A largely helical surface, rich in aromatic and aliphatic side chains and edged with charged ones, poses a double problem: a binder has to cover the greasy part without stranding polar groups away from water. Here that surface belonged to spore coat protein I from Clostridium botulinum CFSAN001627, possibly a single domain of it, and the binder was an 88-residue miniprotein.

Target sequence: MDNNDIWVIDFDKCKYDYCALDISYCLRRLLRRDGTKWNVELTINFLNQYEKYNTLTIDDYKYILSYLAFPQKYWKISRDYYANISKCNKKAFMSLIEKAVVQHEDQLTFARKFTEYIEFKFGVKL

Starting binder: EEKVLLAISAKDKDGKTRKIKFRITESAARRIIRRLRRAGAKFQAEIKESDEDVDDDVFIFPDGNNVLVMIYDEKTGEIYSLLLNLNQ

Folding the sequences together gives this model.
Amino acid sequence: MDNNDIWVIDFDKCKYDYCALDISYCLRRLLRRDGTKWNVELTINFLNQYEKYNTLTIDDYKYILSYLAFPQKYWKISRDYYANISKCNKKAFMSLIEKAVVQHEDQLTFARKFTEYIEFKFGVKL
Amino acid sequence: EEKVLLAISAKDKDGKTRKIKFRITESAARRIIRRLRRAGAKFQAEIKESDEDVDDDVFIFPDGNNVLVMIYDEKTGEIYSLLLNLNQ
Repeated sequence: MDNNDIWVIDFDKCKYDYCALDISYCLRRLLRRDGTKWNVELTINFLNQYEKYNTLTIDDYKYILSYLAFPQKYWKISRDYYANISKCNKKAFMSLIEKAVVQHEDQLTFARKFTEYIEFKFGVKL
Repeated sequence: EEKVLLAISAKDKDGKTRKIKFRITESAARRIIRRLRRAGAKFQAEIKESDEDVDDDVFIFPDGNNVLVMIYDEKTGEIYSLLLNLNQ
């Protein structure tokens, strides 16, 4: 592949609404790991590093909170179970559900703590 | 998936070439290149074989005339950041 070309760009168009989405996606990948267990301090550290270079508004924080609080893994496992019910290994499926329930509890704890942080940071009640 | 070395170079606002190197999966390297191209960044990139254990916790954000690179170090739990100007 020839990757030696250089392109002129307009980054102003790149910073619109998708910055909060990109941040949310990255944080979700970090927080879903067994080793991080939805650690709110890691989230705060990540955002503090980002904010060295860019200001995040309360609306950005609300977006990130909403994205991270959504129980996407439980939804995906439930959807996949119904799609494959006739050939499903029930014991393996129940193990996946049990793991998702544990992750959901960590996610709920994260959401409560992150909400408290946002309320403190911006002086509001959510 | 086997890890590779992704090397990216671009010029900063002063015209000086800056280089960022990541040890990541080849699929992740190709996603980073695609994302930078979609953002309109000027850069040169090379993917090389690497035998080293690598950390694929590199995150790239467009930031006006720049690209913000954030790195999660799983061993220490620390997050590092670097701002790279890609408009030169």

All structures were computed, and every verdict on binding is a prediction drawn from them, not a measurement. Each mutant was built on the incumbent, the best design up to that point, and every replacement was in the binder.

## Mutant 1: strands 4 and 6

In Asp63→Leu + Leu82→Val, the old aspartate had grazed target Lys15 and Asn54, and the old leucine target Tyr53. The variant's predicted affinity increased, and it became the incumbent. Leu63 rested against target Tyr53 and Asn54 in a shifted pose, while Val82 stayed marginal. A hydrocarbon may suit that aromatic edge better than a carboxylate, though neither replacement was tested alone.

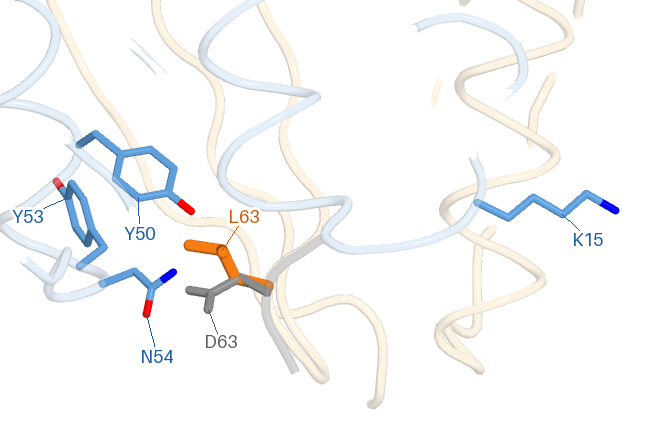
Asp63→Leu near target Lys15, Tyr50, Tyr53 and Asn54, with the old side chain gray, the new one orange and target residues blue. In every panel, a dashed line is a polar contact in that particular model; the discussion ignores those that don't recur across predictions.

## Mutant 2: three aromatics and an amide

Asp57→Asn + Phe59→Tyr + Leu63→Phe + Leu83→Phe altered a salt bridge to target Arg33 and contacts with target Cys26 and Phe46 (from 59), Asn54 (63) and Tyr53 (63 and 83). This binder was expected to bind worse. The new rings all found partners, and binder Tyr72 and Glu74 reached target Arg33, but Asn57 offered that arginine only a hydrogen bond. Losing the charge may have contributed.

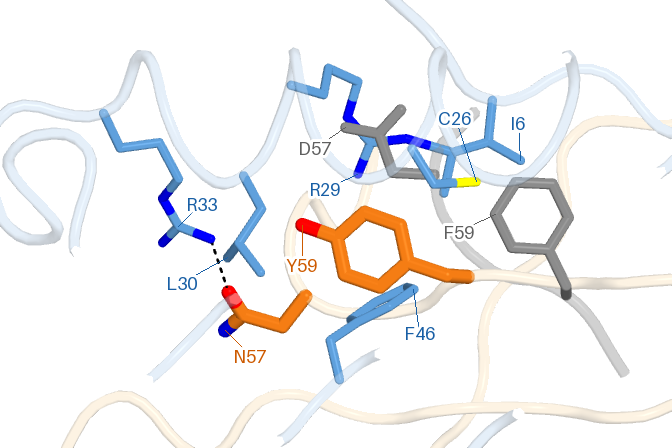
Phe59→Tyr and Asp57→Asn near target Cys26, Leu30, Arg33 and Phe46, with the old binder laid onto the new pose.

## Mutant 3: across the sheet

Next came Phe61→Tyr + Leu63→Met + Ile79→Phe + Ser81→Asn. On the target, Phe61 had touched Asp22, Ile23, Cys26, Phe46 and Tyr50; Leu63, Tyr53 and Asn54; and Ile79, Leu42, Phe46 and Gln49. Ser81 had hydrogen-bonded to target Gln49 and Tyr53. In predicted binding, this was a large step backward. No reliable complex emerged, so crowding by the larger side chains is only a guess.

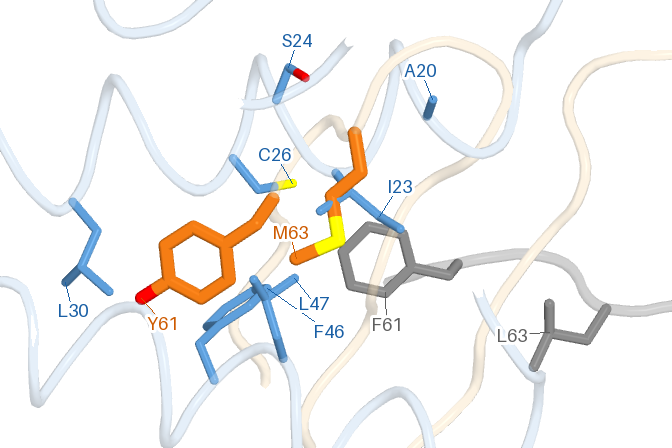
Phe61→Tyr and Leu63→Met laid onto the earlier pose, near target Ile23, Cys26, Leu30 and Phe46.

## Mutant 4: an acid and a base

Asp57→Glu + Tyr80→Lys replaced a partner of target Arg33 and a ring that only brushed target Gln49. For modelled binding, the pair was highly beneficial, and both were carried forward. Glu57 bridged target Arg29 as well as Arg33, and binder Asp55, Tyr72 and Glu74 also engaged Arg33. Lys80 remained peripheral. Glutamate's extra methylene probably supplied the reach, although its effect was not isolated.

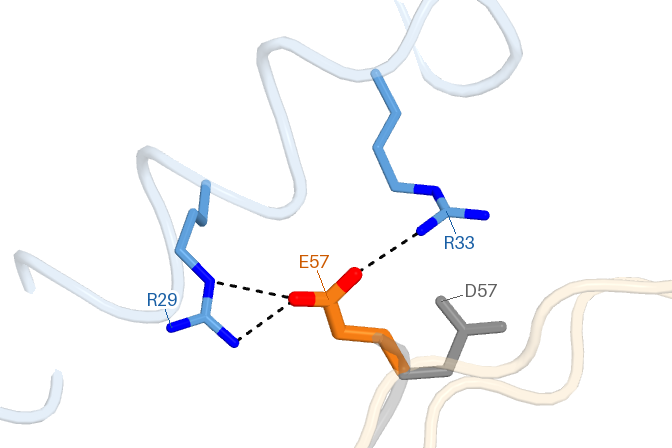
Asp57→Glu beside target Arg29 and Arg33.

## Mutant 5: a loop and strand 5

Before Asp55→Gln + Leu68→Tyr, residue 55 made a backbone hydrogen bond to target Arg33, and Leu68 lay against target Tyr50 and Tyr53. Predicted affinity fell sharply. Gln55 kept the backbone bond. Tyr68 left target Tyr50 and hydrogen-bonded to target Gln49, while binder Ser81 lost its bond to target Tyr53. The new hydroxyl may have disturbed that polar network, and removing an acid near the arginines could also have hurt.

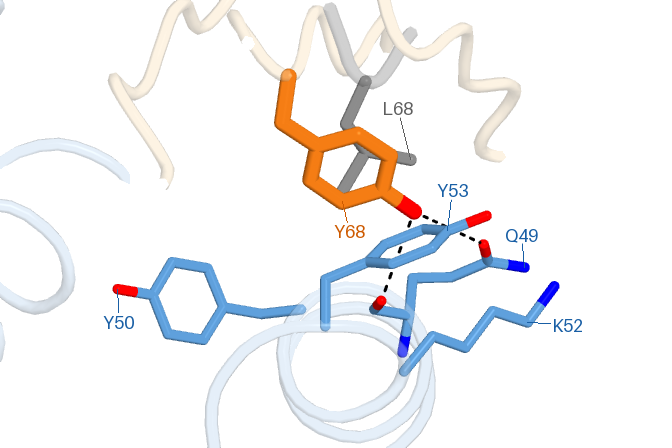
Leu68→Tyr among target Gln49, Tyr50, Lys52 and Tyr53.

## Mutant 6: a proline and a methionine

Of the residues changed in Ser50→Thr + Pro62→Gly + Met70→Leu + Val82→Leu, only Met70 had firm contacts, with target Phe46, Gln49 and Tyr50. The model suggested better binding, so all four entered the incumbent. Leu70 kept those partners, Gly62 skimmed target Phe11 and Cys14, and residues 50 and 82 made no lasting contact. Binder Ala39 gained target Phe11, and binder Leu63 target Tyr50. The gain may reflect a resettled pose more than any one side chain.

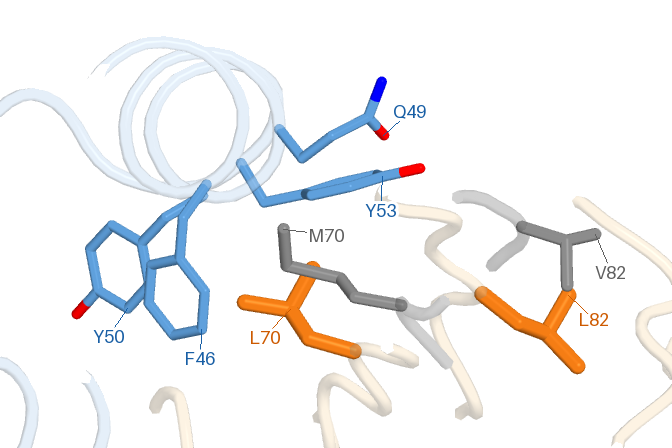
Met70→Leu and Val82→Leu with target Phe46, Gln49, Tyr50 and Tyr53.

## Mutant 7: helix and sheet

In Thr25→Gly + Arg31→Trp + Ile60→Val + Leu70→Arg, Thr25 had been clear of the target and Arg31 barely near target Asp5. Ile60 had paired its backbone with target Trp7 and Ile9, and Leu70 had met target Phe46, Gln49 and Tyr50. The set was a major predicted setback, with no dependable pose. Burying arginine among aromatics is one suspect, and glycine weakening a strand is another.

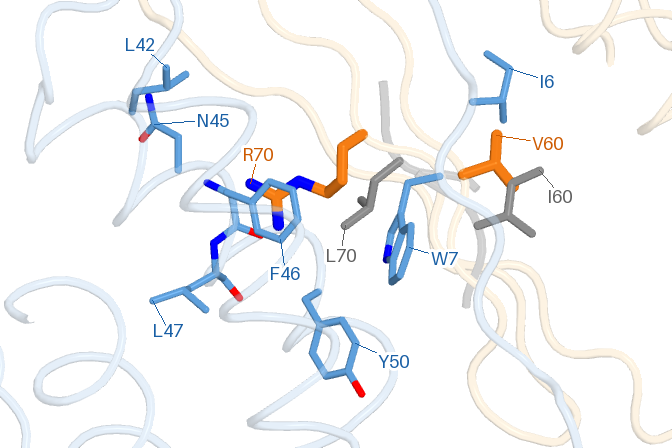
Leu70→Arg and Ile60→Val laid onto the earlier pose, near target Ile6, Trp7, Phe46 and Tyr50.

## Mutant 8: two polar positions

Glu57→Asp + Ser81→Pro changed the bridge to target Arg29 and Arg33 and the hydroxyl bonded to target Gln49 and Tyr53. It was very harmful to computed binding. Asp57 reached only Arg33, and Pro81 touched both of serine's partners without hydrogen-bonding. Proline also lacks the backbone NH used in strand pairing, so either replacement could have been costly.

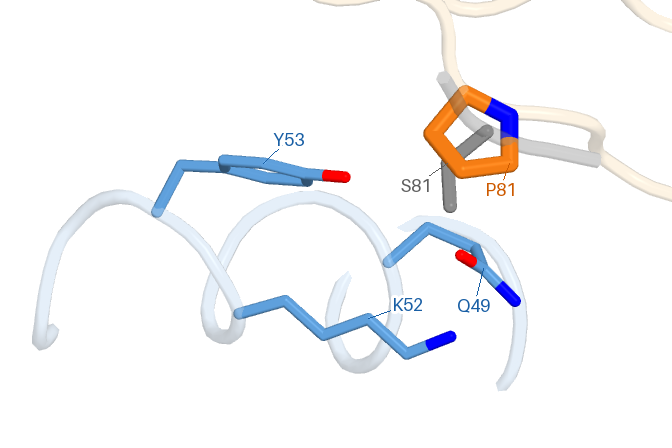
Ser81→Pro beside target Gln49, Lys52 and Tyr53.

## Mutant 9: along strand 4

With Val58→Ile + Ile60→Val + Gly62→Pro + Leu63→Asp, the contacts at stake were faint ones to target Ile6 and Trp7 (58) and Phe11 and Cys14 (62), backbone bonds to target Trp7 and Ile9 (60), and packing against target Tyr50 and Asn54 (63). Predicted affinity was about maintained, and the incumbent stayed. The backbone pairing changed register, with Ile58 bonding to target Asn4 and Ile6, and Val60 to target Ile6 and Val8. That pairing, and Pro62 nestling against target Val8, Phe11 and Cys14, may have offset the weak contact made by Asp63.

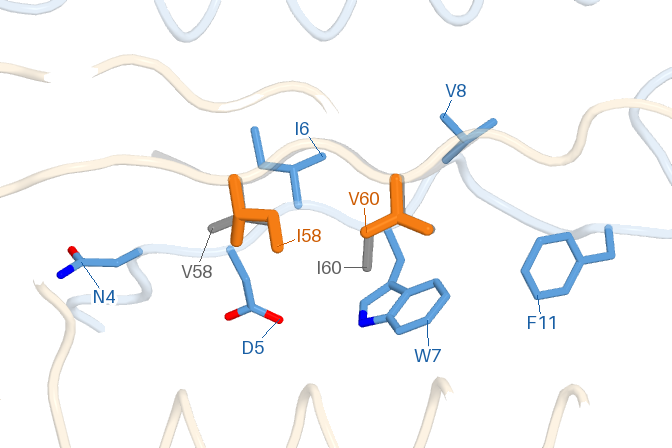
Ile60→Val and Val58→Ile along target Asn4, Asp5, Ile6, Trp7 and Val8.

## Mutant 10: strands 5 and 6

Leu70→Ile + Ser81→Trp replaced the leucine on target Phe46, Gln49 and Tyr50 and the serine bonded to target Gln49 and Tyr53. This mutant was expected to bind far worse. Trp81 spread over the leucine's former partners and made neither hydrogen bond, leaving Ile70 only Phe46. Binder Phe59, Tyr72 and Ile79 also lost contacts, as though the indole had wedged the surfaces apart.

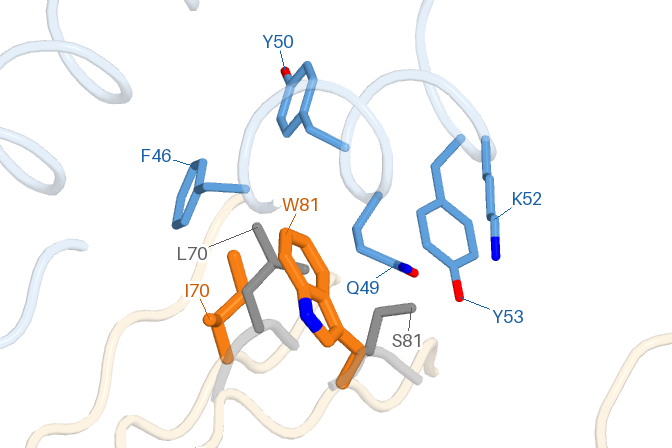
Ser81→Trp and Leu70→Ile near target Phe46, Gln49, Tyr50 and Tyr53.

## Mutant 11: two leucines

In Leu68→Phe + Leu70→Ile, both leucines had touched target Tyr50, with 68 also on target Tyr53 and 70 on target Phe46 and Gln49. The prediction was neither a gain nor a loss, and the pair was not kept. Both new residues retained those partners, although binder Phe61 lost target Asp22 and Ile23. This tolerance points toward Trp81 in mutant 10, and toward the hydroxyl or Gln55 in mutant 5.

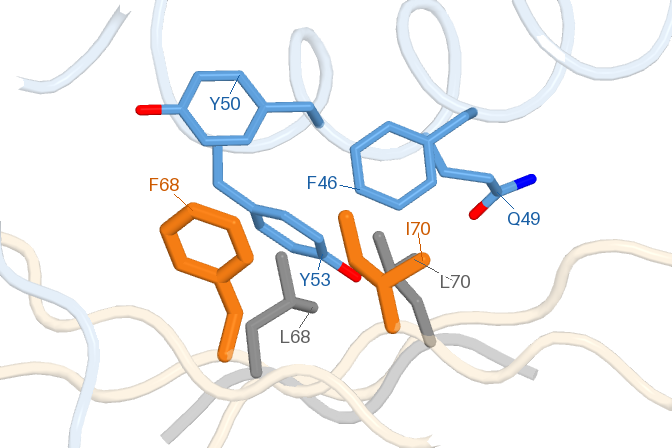
Leu70→Ile and Leu68→Phe against target Phe46, Gln49, Tyr50 and Tyr53.

## Mutant 12: an arginine and a tyrosine

Arg18→Phe + Tyr72→Met removed a positive charge close to target Lys52 and a ring touching target Leu30, Arg33, Thr36 and Leu42. For predicted binding it was severely harmful, and no trustworthy complex formed. Any relief from charge repulsion was apparently outweighed, perhaps because flexible methionine could not fill the ring's place.

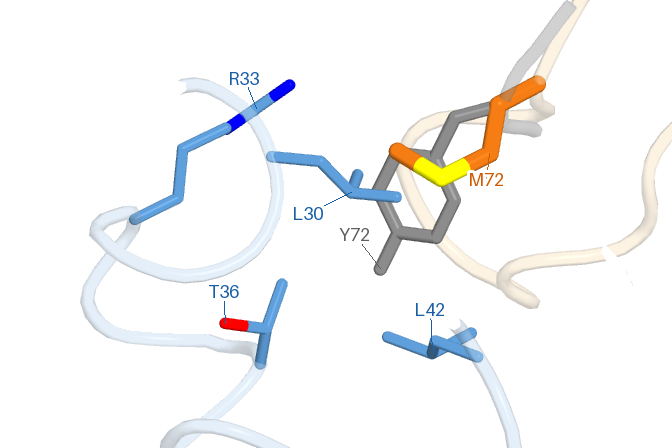
Tyr72→Met with target Leu30, Arg33, Thr36 and Leu42.

## Mutant 13: histidine and lysine

Phe61→His + Ser81→Lys changed the ring surrounded by target Ile9, Asp22, Ile23, Cys26, Phe46 and Tyr50, and the serine bonded to target Gln49 and Tyr53. Modelled affinity decreased. His61 hydrogen-bonded to target Asp22 but left most of the hydrophobic pocket. Lys81 kept only the bond to Gln49 and approached target Lys52. Poorer burial and repulsion probably both counted.

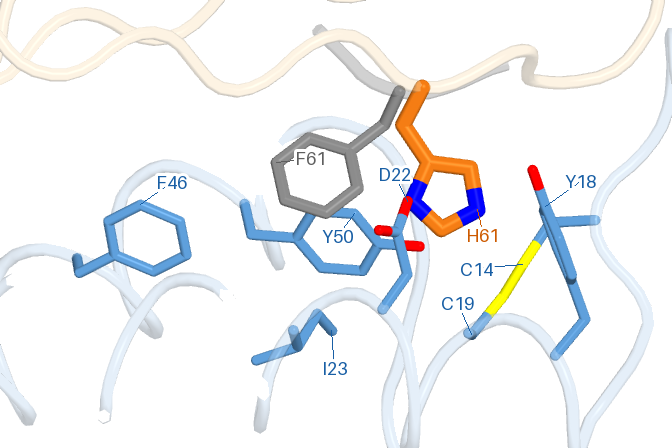
Phe61→His among target Cys14, Cys19, Asp22 and Tyr50.

## Mutant 14: valine and leucine

Val67→Thr + Leu83→Lys replaced side chains resting on target Phe11 and Tyr53, respectively. The result was expected to bind much worse. The pose moved, yet both partners were retained, so the contacts do not explain the drop. The cost of shielding polar groups from water is one possibility.

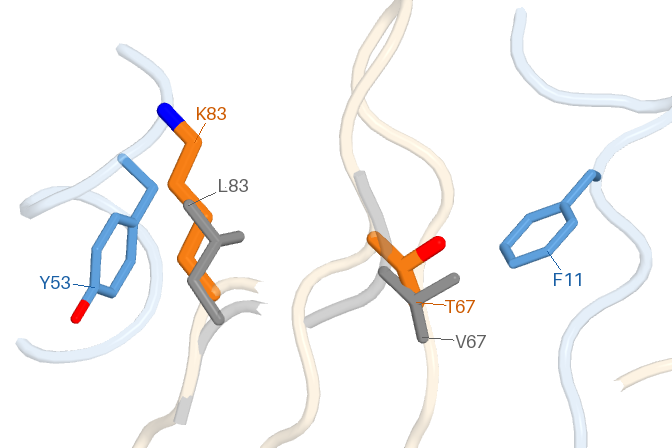
Val67→Thr and Leu83→Lys with target Phe11 and Tyr53.

## Mutant 15: four nonpolar positions

In Ala28→Met + Phe61→Tyr + Leu63→Val + Leu70→Met, Ala28 had touched target Ile6, Phe61 had filled its pocket, and both leucines had met target Tyr50. This was a predicted step backward. Met28 moved to target Trp7, Tyr61 lost target Ile9, Val63 traded target Tyr50 for Tyr53, and Met70 kept its partners. Binder Ser81 lost its bond to target Tyr53. Several small misfits may have added up.

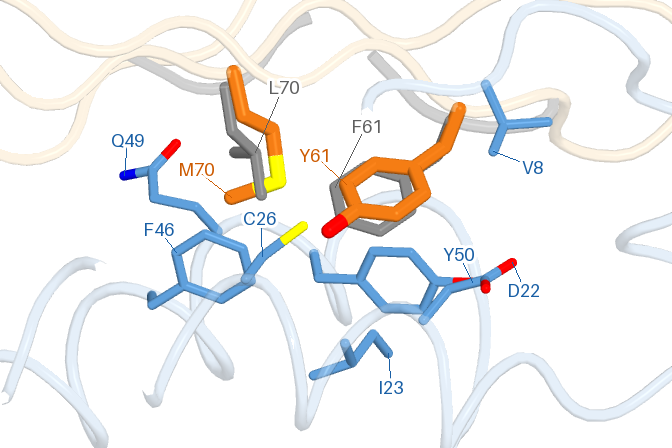
Phe61→Tyr and Leu70→Met near target Asp22, Ile23, Cys26, Phe46 and Tyr50.

## Mutant 16: two small residues

Ala28→Leu + Gly62→Ala enlarged one residue on target Ile6 and another that skimmed target Phe11 and Cys14. For computed binding this was essentially inconsequential, and the incumbent stood. Leu28 still touched Ile6, and Ala62 settled against Phe11. Both positions seemed to have room to spare.

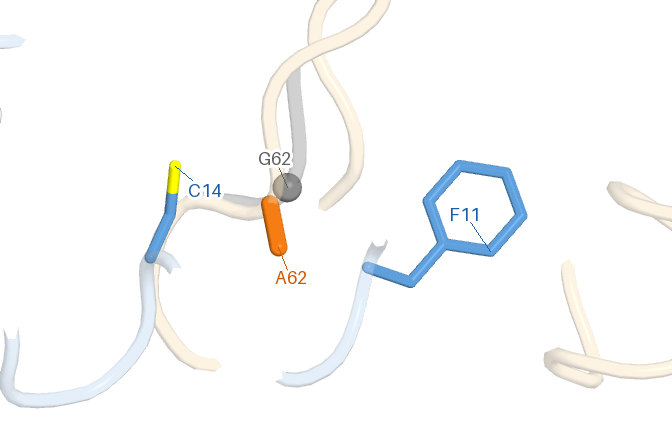
Gly62→Ala beside target Phe11 and Cys14.

## Mutant 17: two isoleucines

Before Ile32→Phe + Ile79→Phe, residue 32 lay on target Ile6 and residue 79 on target Leu42, Asn45, Phe46 and Gln49. Predicted affinity declined. The rings kept those contacts and Phe79 added target Leu30, but binder Leu70 lost target Tyr50 and binder Tyr72 lost target Arg33. The extra bulk may have displaced its neighbours.

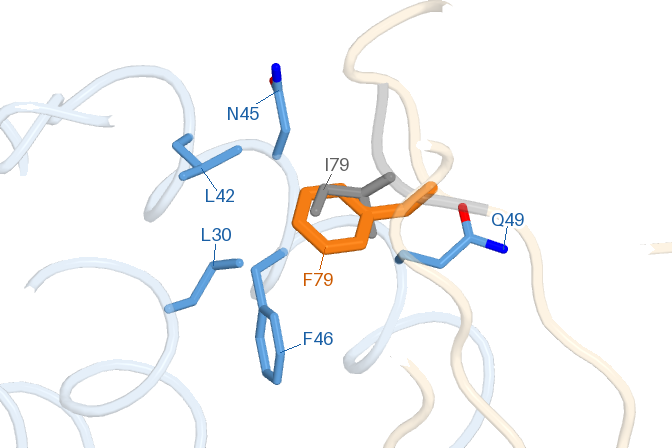
Ile79→Phe among target Leu30, Leu42, Asn45, Phe46 and Gln49.

## Mutant 18: three strands and a loop

Thr25→Tyr + Phe61→Leu + Leu70→Ile + Glu74→Leu changed a noncontacting residue, the pocket ring, the leucine on target Phe46, Gln49 and Tyr50, and an acid paired with target Arg33. The model suggested weaker binding. Tyr25 stayed clear, Leu61 no longer reached target Ile9, Phe46 or Tyr50, and Ile70 lost Gln49. Leu74 touched Arg33 without a salt bridge. An underfilled pocket and the missing charge are the likeliest causes.

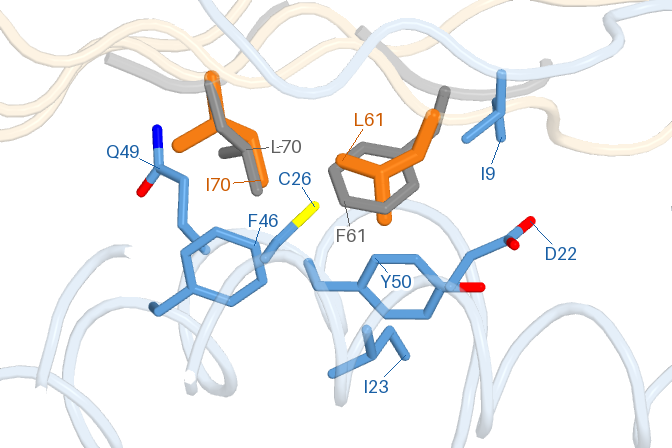
Phe61→Leu and Leu70→Ile near target Ile9, Ile23, Cys26, Phe46 and Tyr50.

## What the predictions favor

The best design was mutant 6, which had a confidently modelled interface and was predicted to bind far better than the start. It carried Ser50→Thr + Asp57→Glu + Pro62→Gly + Asp63→Leu + Met70→Leu + Tyr80→Lys, with position 82 back at leucine.

Final binder: EEKVLLAISAKDKDGKTRKIKFRITESAARRIIRRLRRAGAKFQAEIKETDEDVDDEVFIFGLGNNVLVLIYDEKTGEIKSLLLNLNQ

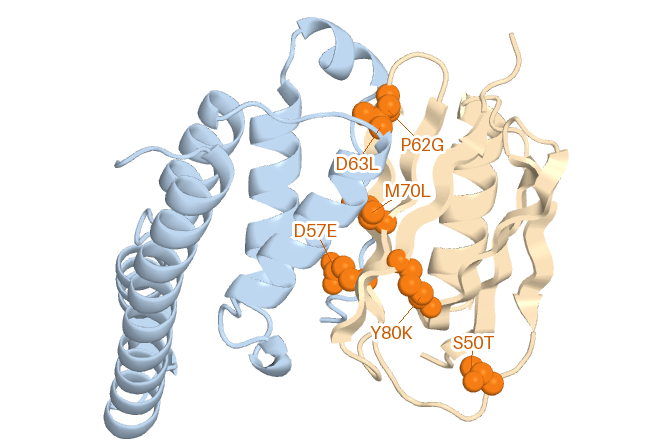
The final complex, with the target pale blue, the binder pale orange and side chains that differ from the start as orange spheres.

Replacements always came in groups, so preferences at single positions are inferences. The predictions favored a hydrophobic sheet over target Cys26, Phe46, Tyr50 and Tyr53, with phenylalanines at binder 59 and 61, nonpolar residues at 67, 68, 70 and 83, and isoleucine at 79. Binder Tyr72 covered target Leu30 and Leu42, and strand 4 paired its backbone with the target's N-terminal segment.

On the polar side, the models preferred glutamate at binder 57 to span target Arg29 and Arg33, another acid at 74, and a small serine at 81 to bond with target Gln49 and Tyr53. Every mutant that replaced binder Phe61 or Ser81 fared worse. The predictions also argued against polar or charged groups on the hydrophobic face, extra bulk at 79 or 81, and losing acids near the target's arginines.